Q: How does a nanobody grip a site made largely of loops, where greasy side chains and backbone groups lie among charged residues? The target is a DinB-like domain-containing protein from the Terrabacteria group.

Target sequence: MLIQELRLIYLREIATLERELALYPDDQSVWTVLPGLPNAGGTLFLHLAGSLQHFFGAVLGKTGYVRNRAAEFSTRDLPRADIQEQLSQARQAVNAAFANIRDVDLEEPFPVVFADEPFSNRLTLLQFSSHLAYHLGQIDFHRRAVTQQHTSANAIDPAGLQEG

Starting nanobody: QVQLQESGGGLVQPGGSLRLSCAASGYTNDNYFDNWVRQAPGEGREWVSGIVVRTGKTYYADSVKGRFTIARDNVKNTLYLLMDSLKSDDTAVYYCARYPTEDEGTSNVSYWGQGTQVTVSS

Structure prediction before any mutation:
Amino acid sequence: MLIQELRLIYLREIATLERELALYPDDQSVWTVLPGLPNAGGTLFLHLAGSLQHFFGAVLGKTGYVRNRAAEFSTRDLPRADIQEQLSQARQAVNAAFANIRDVDLEEPFPVVFADEPFSNRLTLLQFSSHLAYHLGQIDFHRRAVTQQHTSANAIDPAGLQEG
Amino acid sequence: QVQLQESGGGLVQPGGSLRLSCAASGYTNDNYFDNWVRQAPGEGREWVSGIVVRTGKTYYADSVKGRFTIARDNVKNTLYLLMDSLKSDDTAVYYCARYPTEDEGTSNVSYWGQGTQVTVSS
Repeated sequence: MLIQELRLIYLREIATLERELALYPDDQSVWTVLPGLPNAGGTLFLHLAGSLQHFFGAVLGKTGYVRNRAAEFSTRDLPRADIQEQLSQARQAVNAAFANIRDVDLEEPFPVVFADEPFSNRLTLLQFSSHLAYHLGQIDFHRRAVTQQHTSANAIDPAGLQEG
Repeated sequence: QVQLQESGGGLVQPGGSLRLSCAASGYTNDNYFDNWVRQAPGEGREWVSGIVVRTGKTYYADSVKGRFTIARDNVKNTLYLLMDSLKSDDTAVYYCARYPTEDEGTSNVSYWGQGTQVTVSS
């Protein structure tokens, strides 16, 4: 069923984000700004964690999470442990939201409207999965450039889709 | 704080008609997608119809297309559902729900009424 397949993709990408974070050698490297790039990896981690907690937690799951999108882009020098905690909270919000979404709900409108048009839950979940993968790719490039290492985080690994 | 209050439910025969109303109290604006959602006994919630408040564009679930009409009186801040050709399958509690538009700095909280019972029986 599509809901279970989407859940597997989201959880795989979050696990990959956690592996990417662990591959930085220290807290400072996560925040290194590279020429031509508007955001360091740290910003992208916080943005993804905030986005996931907002849409899956607050919007779908009614968790009470209050997003501060501006802070996602202005915060600097947060330790990796604090970033990891944000990713753990995002994973919990995503997992809980997918436990409550039914395949019959996919054609219904997502409970927040973008640009004055309702999108289905199906289209919205597909869009957010692309958004997640897009920034994961930016983090992978940032991490490799900052560390000068070829180490793979096994991003987009099909084996991550085989859990039960 | 916005409060939504449904009315107009009742008992009706198959083939009959009903008009549901949802009055919104509190602060008004046009940055919402207003909806009807129903829940039959023992079932999950099922989205029925929606209207974009700012543009008036309407949307319907396949199960009600051609039988139900959503409308909004923006002066009275009232949402309507005109239900025609009612079937026993339409028996449910009907809720109005107001979905916000995503924007910066705004809480994205949907608002729900308490529901009105519609019963279609011979």

A: It must cover nonpolar surface while giving any buried polar groups a partner. Every structure and binding outcome here is computed, not measured. Numbering runs sequentially along each chain, without an antibody scheme, and each mutant is compared with the current lead, initially the starting nanobody.

Q: True or false: the Tyr99Lys/Thr101Ser mutant, in CDR3, binds about as well as the start.

A: False; it is predicted to bind far worse. Binder Tyr99 rests against target Phe110 and Pro111, while Thr101 only grazes the site. The mutant has no reliable pose. Losing the ring is a plausible cause, but the two mutations are not separated.

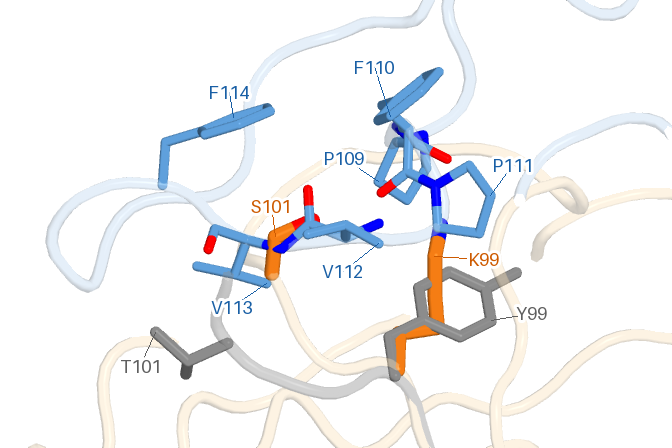
Tyr99Lys/Thr101Ser overlaid on the earlier pose near target Phe110 and Pro111, with old side chains gray, new ones orange and target residues blue. These views use one predicted model apiece and draw its polar contacts as dashes; only those that persist from model to model count as bonds in the text.

Q: Does binding get better or worse with Tyr59Gln/Glu104Asp?

A: Far worse, the predictions say. In CDR2, Tyr59 hydrogen-bonds to target Glu117 and lies against Pro118, whereas CDR3's Glu104 has no steady partner. That casts suspicion on losing the tyrosine, though the mutant cannot be placed with confidence.

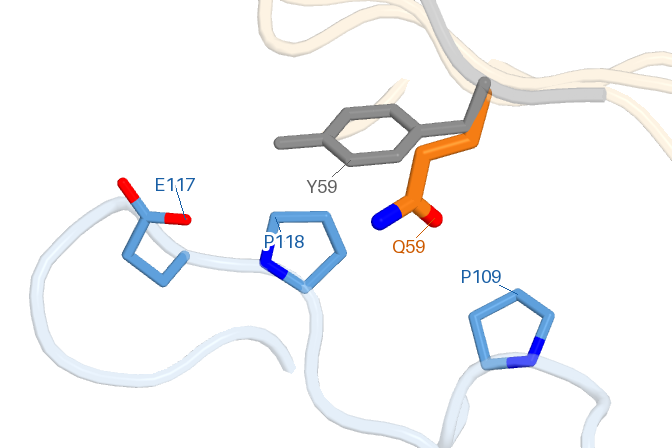
Tyr59Gln beside target Glu117 and Pro118.

Q: Is binding lost with Glu102Tyr, in CDR3?

A: No, predicted binding rises greatly, and this becomes the current lead. Tyrosine keeps the packing against target Phe55, Val112 and Phe114 and the backbone bond to Val113, but trades a hydrogen bond to His54 for one to Arg67. Binder Glu104 also gains contact with target Arg69. An aromatic ring probably suits this greasy patch better than a carboxylate.

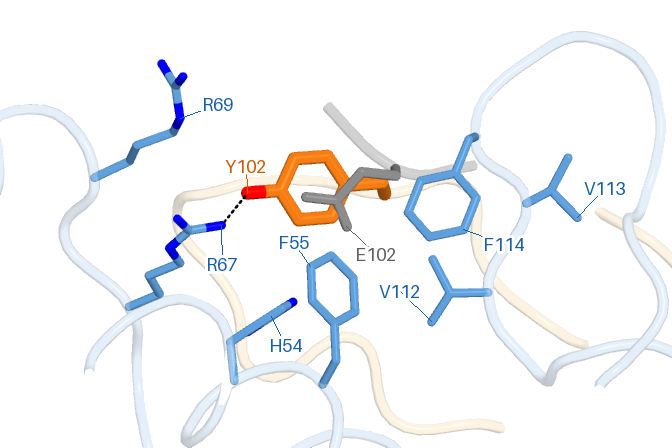
Glu102Tyr among target Phe55, Arg67, Val112 and Phe114.

Q: How does Phe33Met/Ser110Tyr affect recognition?

A: Predicted recognition suffers badly, and no dependable pose emerges. Phe33 in CDR1 covers target Pro109, Val113 and Pro118; Ser110 in CDR3 only brushes target Lys62. Removing a flat ring, adding bulk in place of serine, or both could be responsible.

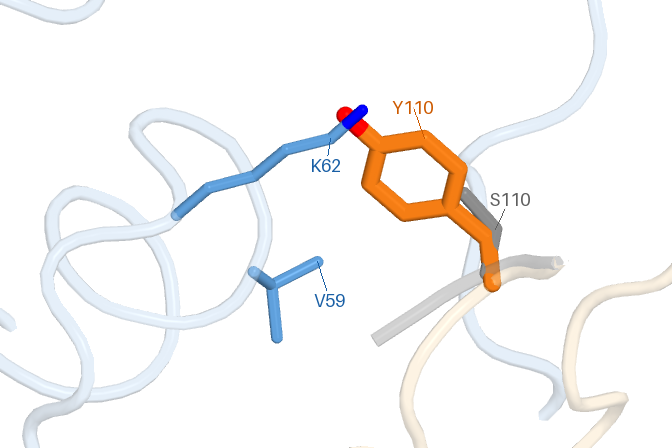
Ser110Tyr overlaid on the earlier pose near target Val59 and Lys62.

Q: Suppose Thr101Ile/Ser107Asn is introduced into CDR3. What happens?

A: Little change in binding is expected, so the current lead stays. Isoleucine packs more fully against target Val113 than threonine does, while asparagine, like serine, only skims the region around target His54.

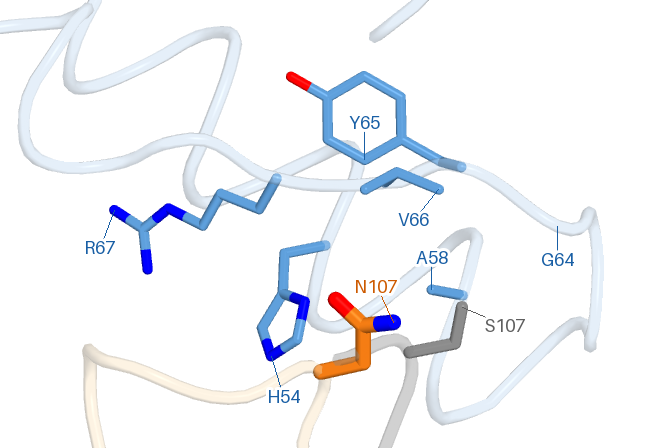
Ser107Asn near target His54, Val66 and Arg67.

Q: True or false: Ser110Pro leaves binding about the same.

A: False; modelled binding is worse. Proline gains contact with target Pro111, but three hydrogen bonds disappear: binder Arg45 to target Arg102, binder Tyr102 to target Arg67, and binder Asn108 to target His54. Its rigid ring may shift how the nanobody sits.

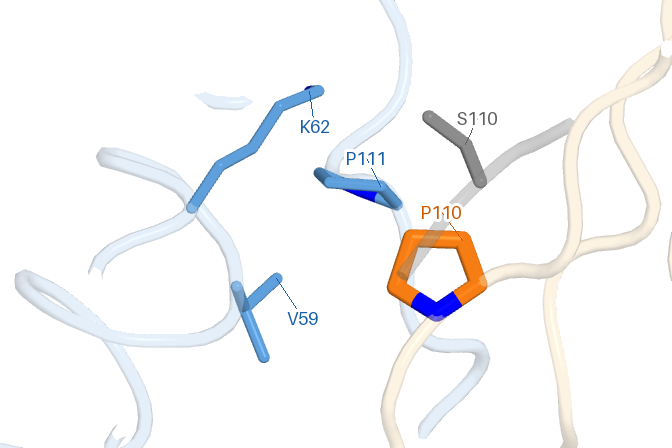
Ser110Pro near target Val59, Lys62 and Pro111.

Q: Is Val52Ile, in CDR2, better or worse?

A: Most likely neither, by prediction, and valine stays. The extra carbon turns a glancing touch on target Pro118 into packing, without evident benefit.

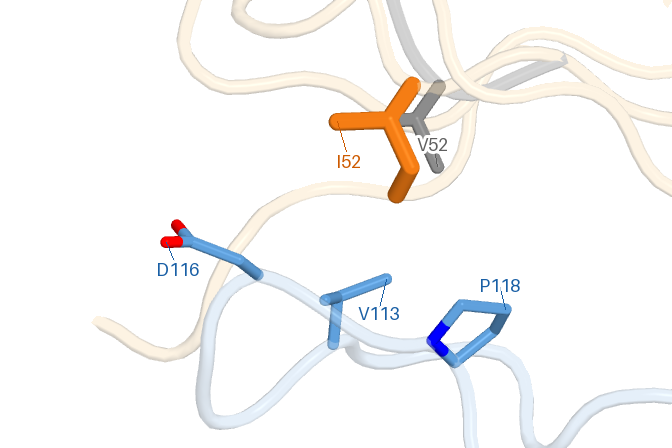
Val52Ile beside target Asp116 and Pro118.

Q: Is binding lost with Tyr59Arg/Ser107Ile?

A: Yes, predicted binding declines steeply. Arginine still lies against target Pro118 and bonds to its backbone, but tyrosine's bond to target Glu117 is gone. Isoleucine meets target Val66, and binder Asn108 loses its bond to target His54. Either mutation could carry the cost.

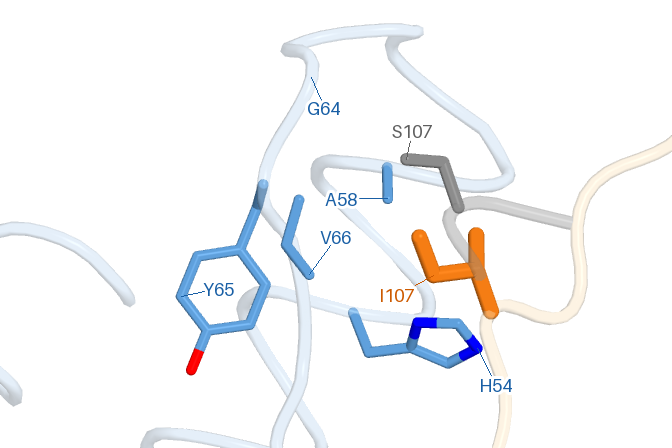
Ser107Ile near target His54 and Val66.

Q: What does Ser107Phe do to recognition?

A: Recognition suffers greatly in the model, which finds no convincing pose. Serine sits lightly beside target His54, Ala58, Val59 and Tyr65, so a large ring may not fit there.

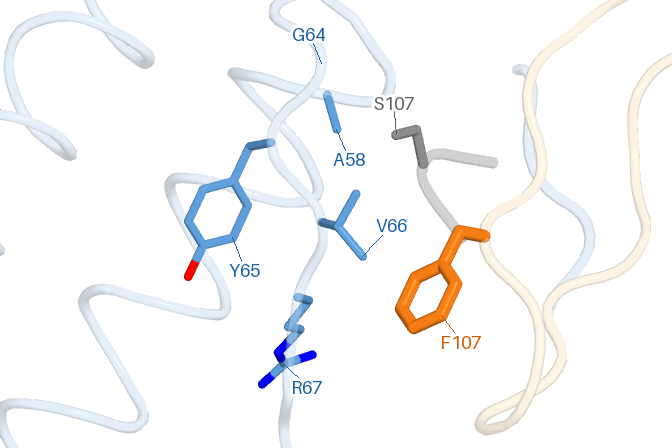
Ser107Phe overlaid on the earlier pose near target Ala58 and Tyr65.

Q: Suppose the binder carries Tyr102His. What follows?

A: Binding is expected to weaken sharply. Histidine keeps the same packing partners and the backbone bond to target Val113, but lacks the hydrogen bond to target Arg67. Its smaller ring probably cannot match tyrosine's reach or nonpolar surface.

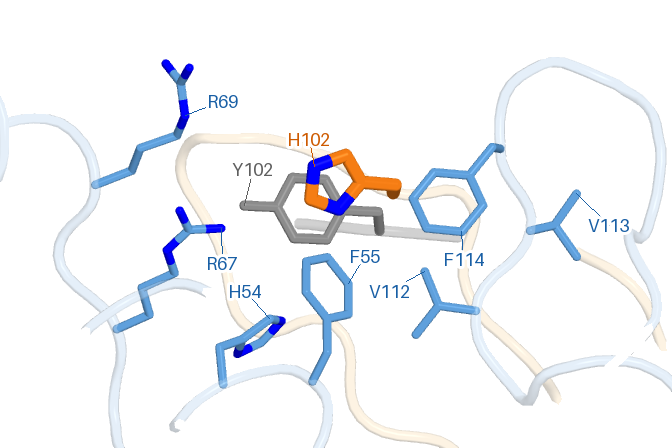
Tyr102His among target Phe55, Arg67 and Phe114.

Q: True or false: Tyr102Gln and the current lead bind about equally.

A: False; the mutant is predicted to bind far worse. Like the original glutamate, glutamine bonds to target His54 instead of Arg67. Since glutamine is neutral, removing the charge seems insufficient to explain tyrosine's advantage.

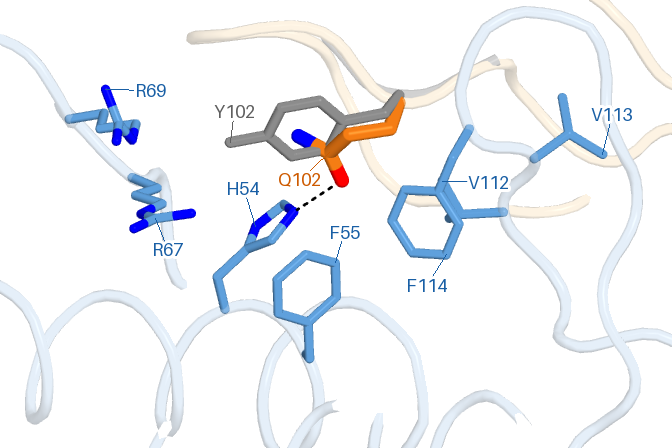
Tyr102Gln among target His54, Phe55 and Arg67.

Q: Does binding get better or worse with Ser107Asn/Ser110Pro?

A: Better, by prediction, and both mutations enter the current lead. Proline now rests on target Val59 as well as Pro111, while binder Val109 and Trp112 gain contact with target Ala58 and Lys62, respectively. Binder Asn108 gives up its packing and holds target His54 through a backbone bond instead. Proline alone is unfavorable, so Asn107, despite making little contact itself, may help the loop accommodate it.

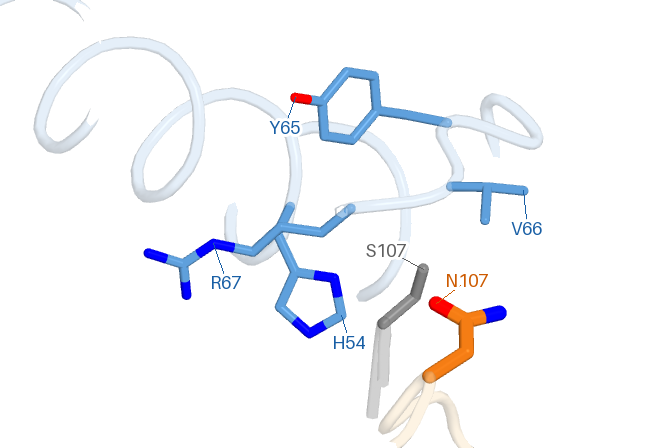
Ser107Asn near target His54 and Arg67, with the old binder overlaid on the new pose.

Q: Is binding lost with Phe33Trp?

A: Yes, computed binding declines. Tryptophan keeps target Val113 and Pro118 but loses Pro109. The salt bridge from binder Arg54 to target Asp116 also goes, as does binder Tyr99's contact with target Phe110, suggesting that the larger ring displaces its neighbors.

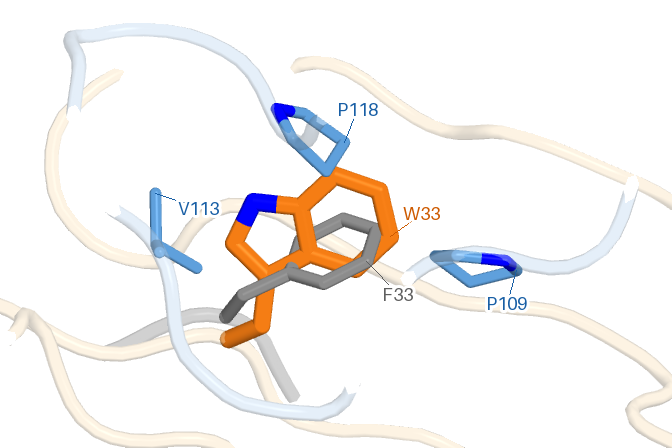
Phe33Trp beside target Pro109, Val113 and Pro118.

Q: How does recognition respond to Val52Glu/Pro110Arg?

A: It is predicted to suffer severely, leaving no trustworthy pose. Glutamate brings negative charge near target Asp116, and arginine replaces a proline seated on nonpolar surface. Either could be harmful.

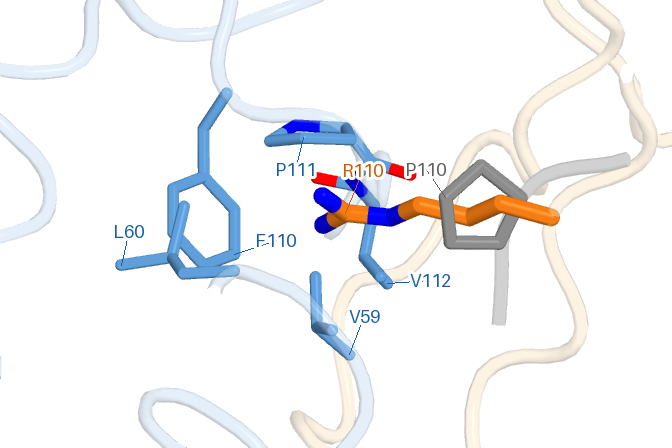
Pro110Arg overlaid on the earlier pose near target Val59 and Pro111.

Q: Suppose Asn108Arg goes into CDR3. What happens to binding?

A: It is predicted to improve, making this the current lead. Asparagine's backbone bond to target His54 gives way to faint contact with His54 and Val112, while binder Asn107 settles against target Arg67. These contacts do not clearly explain the gain.

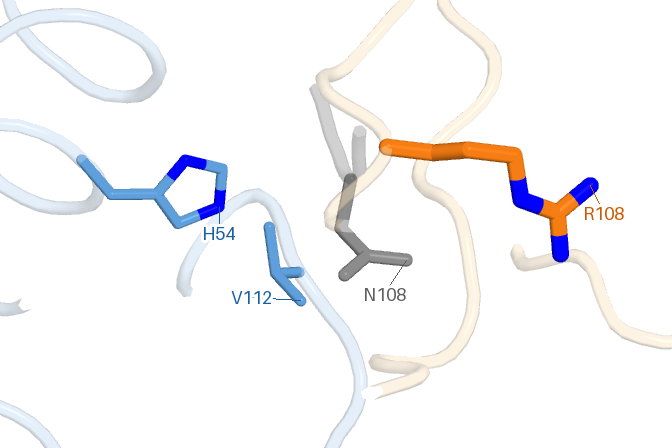
Asn108Arg near target His54 and Val112.

Q: True or false: Pro110Ala binds about as well as the current lead.

A: False; predicted binding is worse. Alanine loses target Val59 and scarcely reaches Pro111. Binder Tyr99, Asn107 and Val109 pick up contacts, apparently without making up for the missing ring.

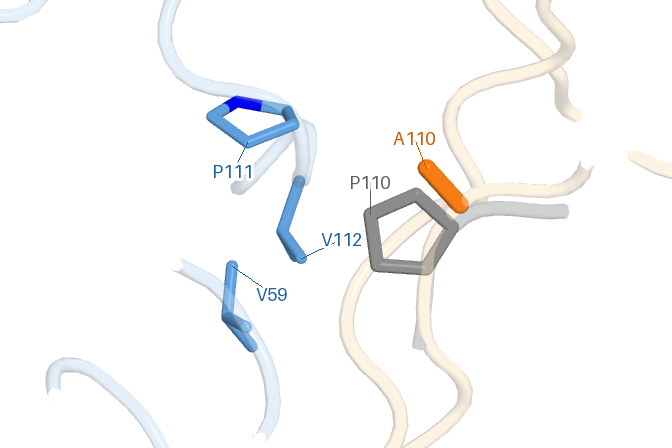
Pro110Ala beside target Val59 and Pro111.

Q: Is Tyr99Leu better or worse?

A: Far worse, according to the model. Leucine keeps target Pro111 but loses Phe110, which suggests that this spot needs an aromatic ring's shape as well as hydrophobicity.

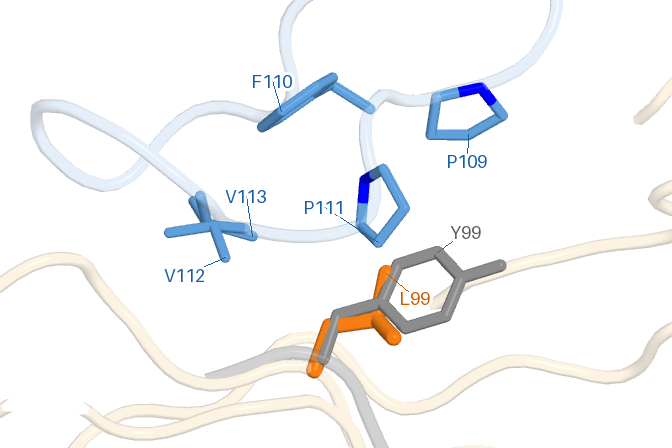
Tyr99Leu beside target Phe110 and Pro111.

Q: Is binding lost with Pro110Val?

A: Yes, a large decline is predicted. Valine retains target Pro111 but not Val59, and binder Trp112 leaves target Lys62. In this version of the loop, proline's backbone constraint may matter as much as its nonpolar surface.

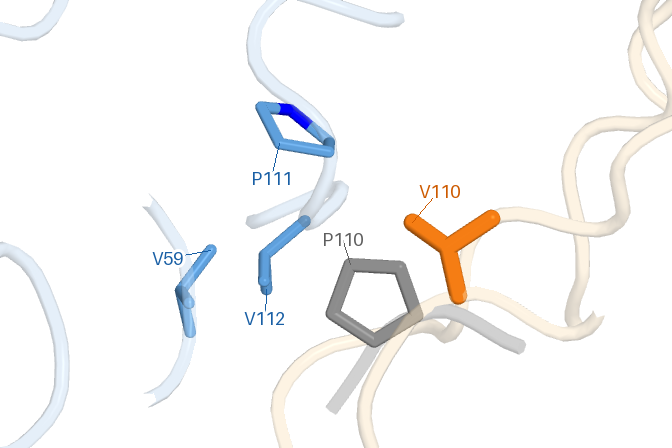
Pro110Val beside target Val59 and Pro111.

Q: Which design comes out best overall?

A: The Glu102Tyr/Ser107Asn/Asn108Arg/Ser110Pro mutant, which is predicted to bind far better than the start, with a confidently modelled interface.

Its sequence: QVQLQESGGGLVQPGGSLRLSCAASGYTNDNYFDNWVRQAPGEGREWVSGIVVRTGKTYYADSVKGRFTIARDNVKNTLYLLMDSLKSDDTAVYYCARYPTYDEGTNRVPYWGQGTQVTVSS

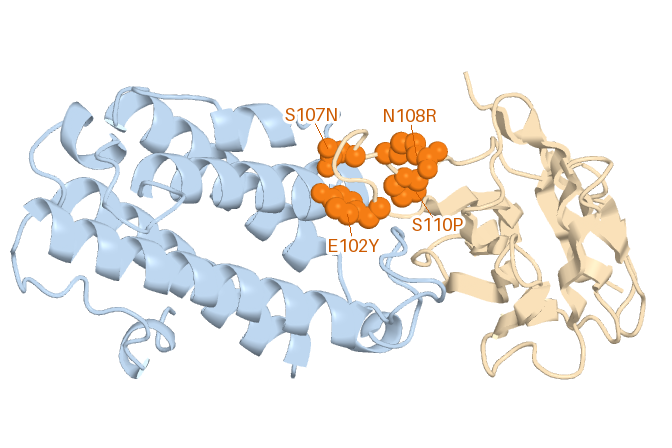
The final complex, with the target pale blue, the binder pale orange and side chains that differ from the start as orange spheres.

Q: What does this target want from a binder?

A: The predictions favor aromatic side chains along the target loop from Pro109 to Pro118. Binder position 102 prefers tyrosine, which combines packing with a hydrogen bond to target Arg67. Binder position 99 prefers tyrosine to leucine, and 33 prefers phenylalanine to tryptophan.

Around those rings, the best design pairs its CDR3 backbone with target Val113 and meets target Asp116 and Glu117 with its own Arg54, Lys57 and Tyr59. The predictions also favor arginine at binder position 108, and proline at 110 when Asn107 accompanies it. They argue against smaller polar residues at binder position 102, a bulky ring at 107, and replacing the proline once it is seated against target Val59 and Pro111.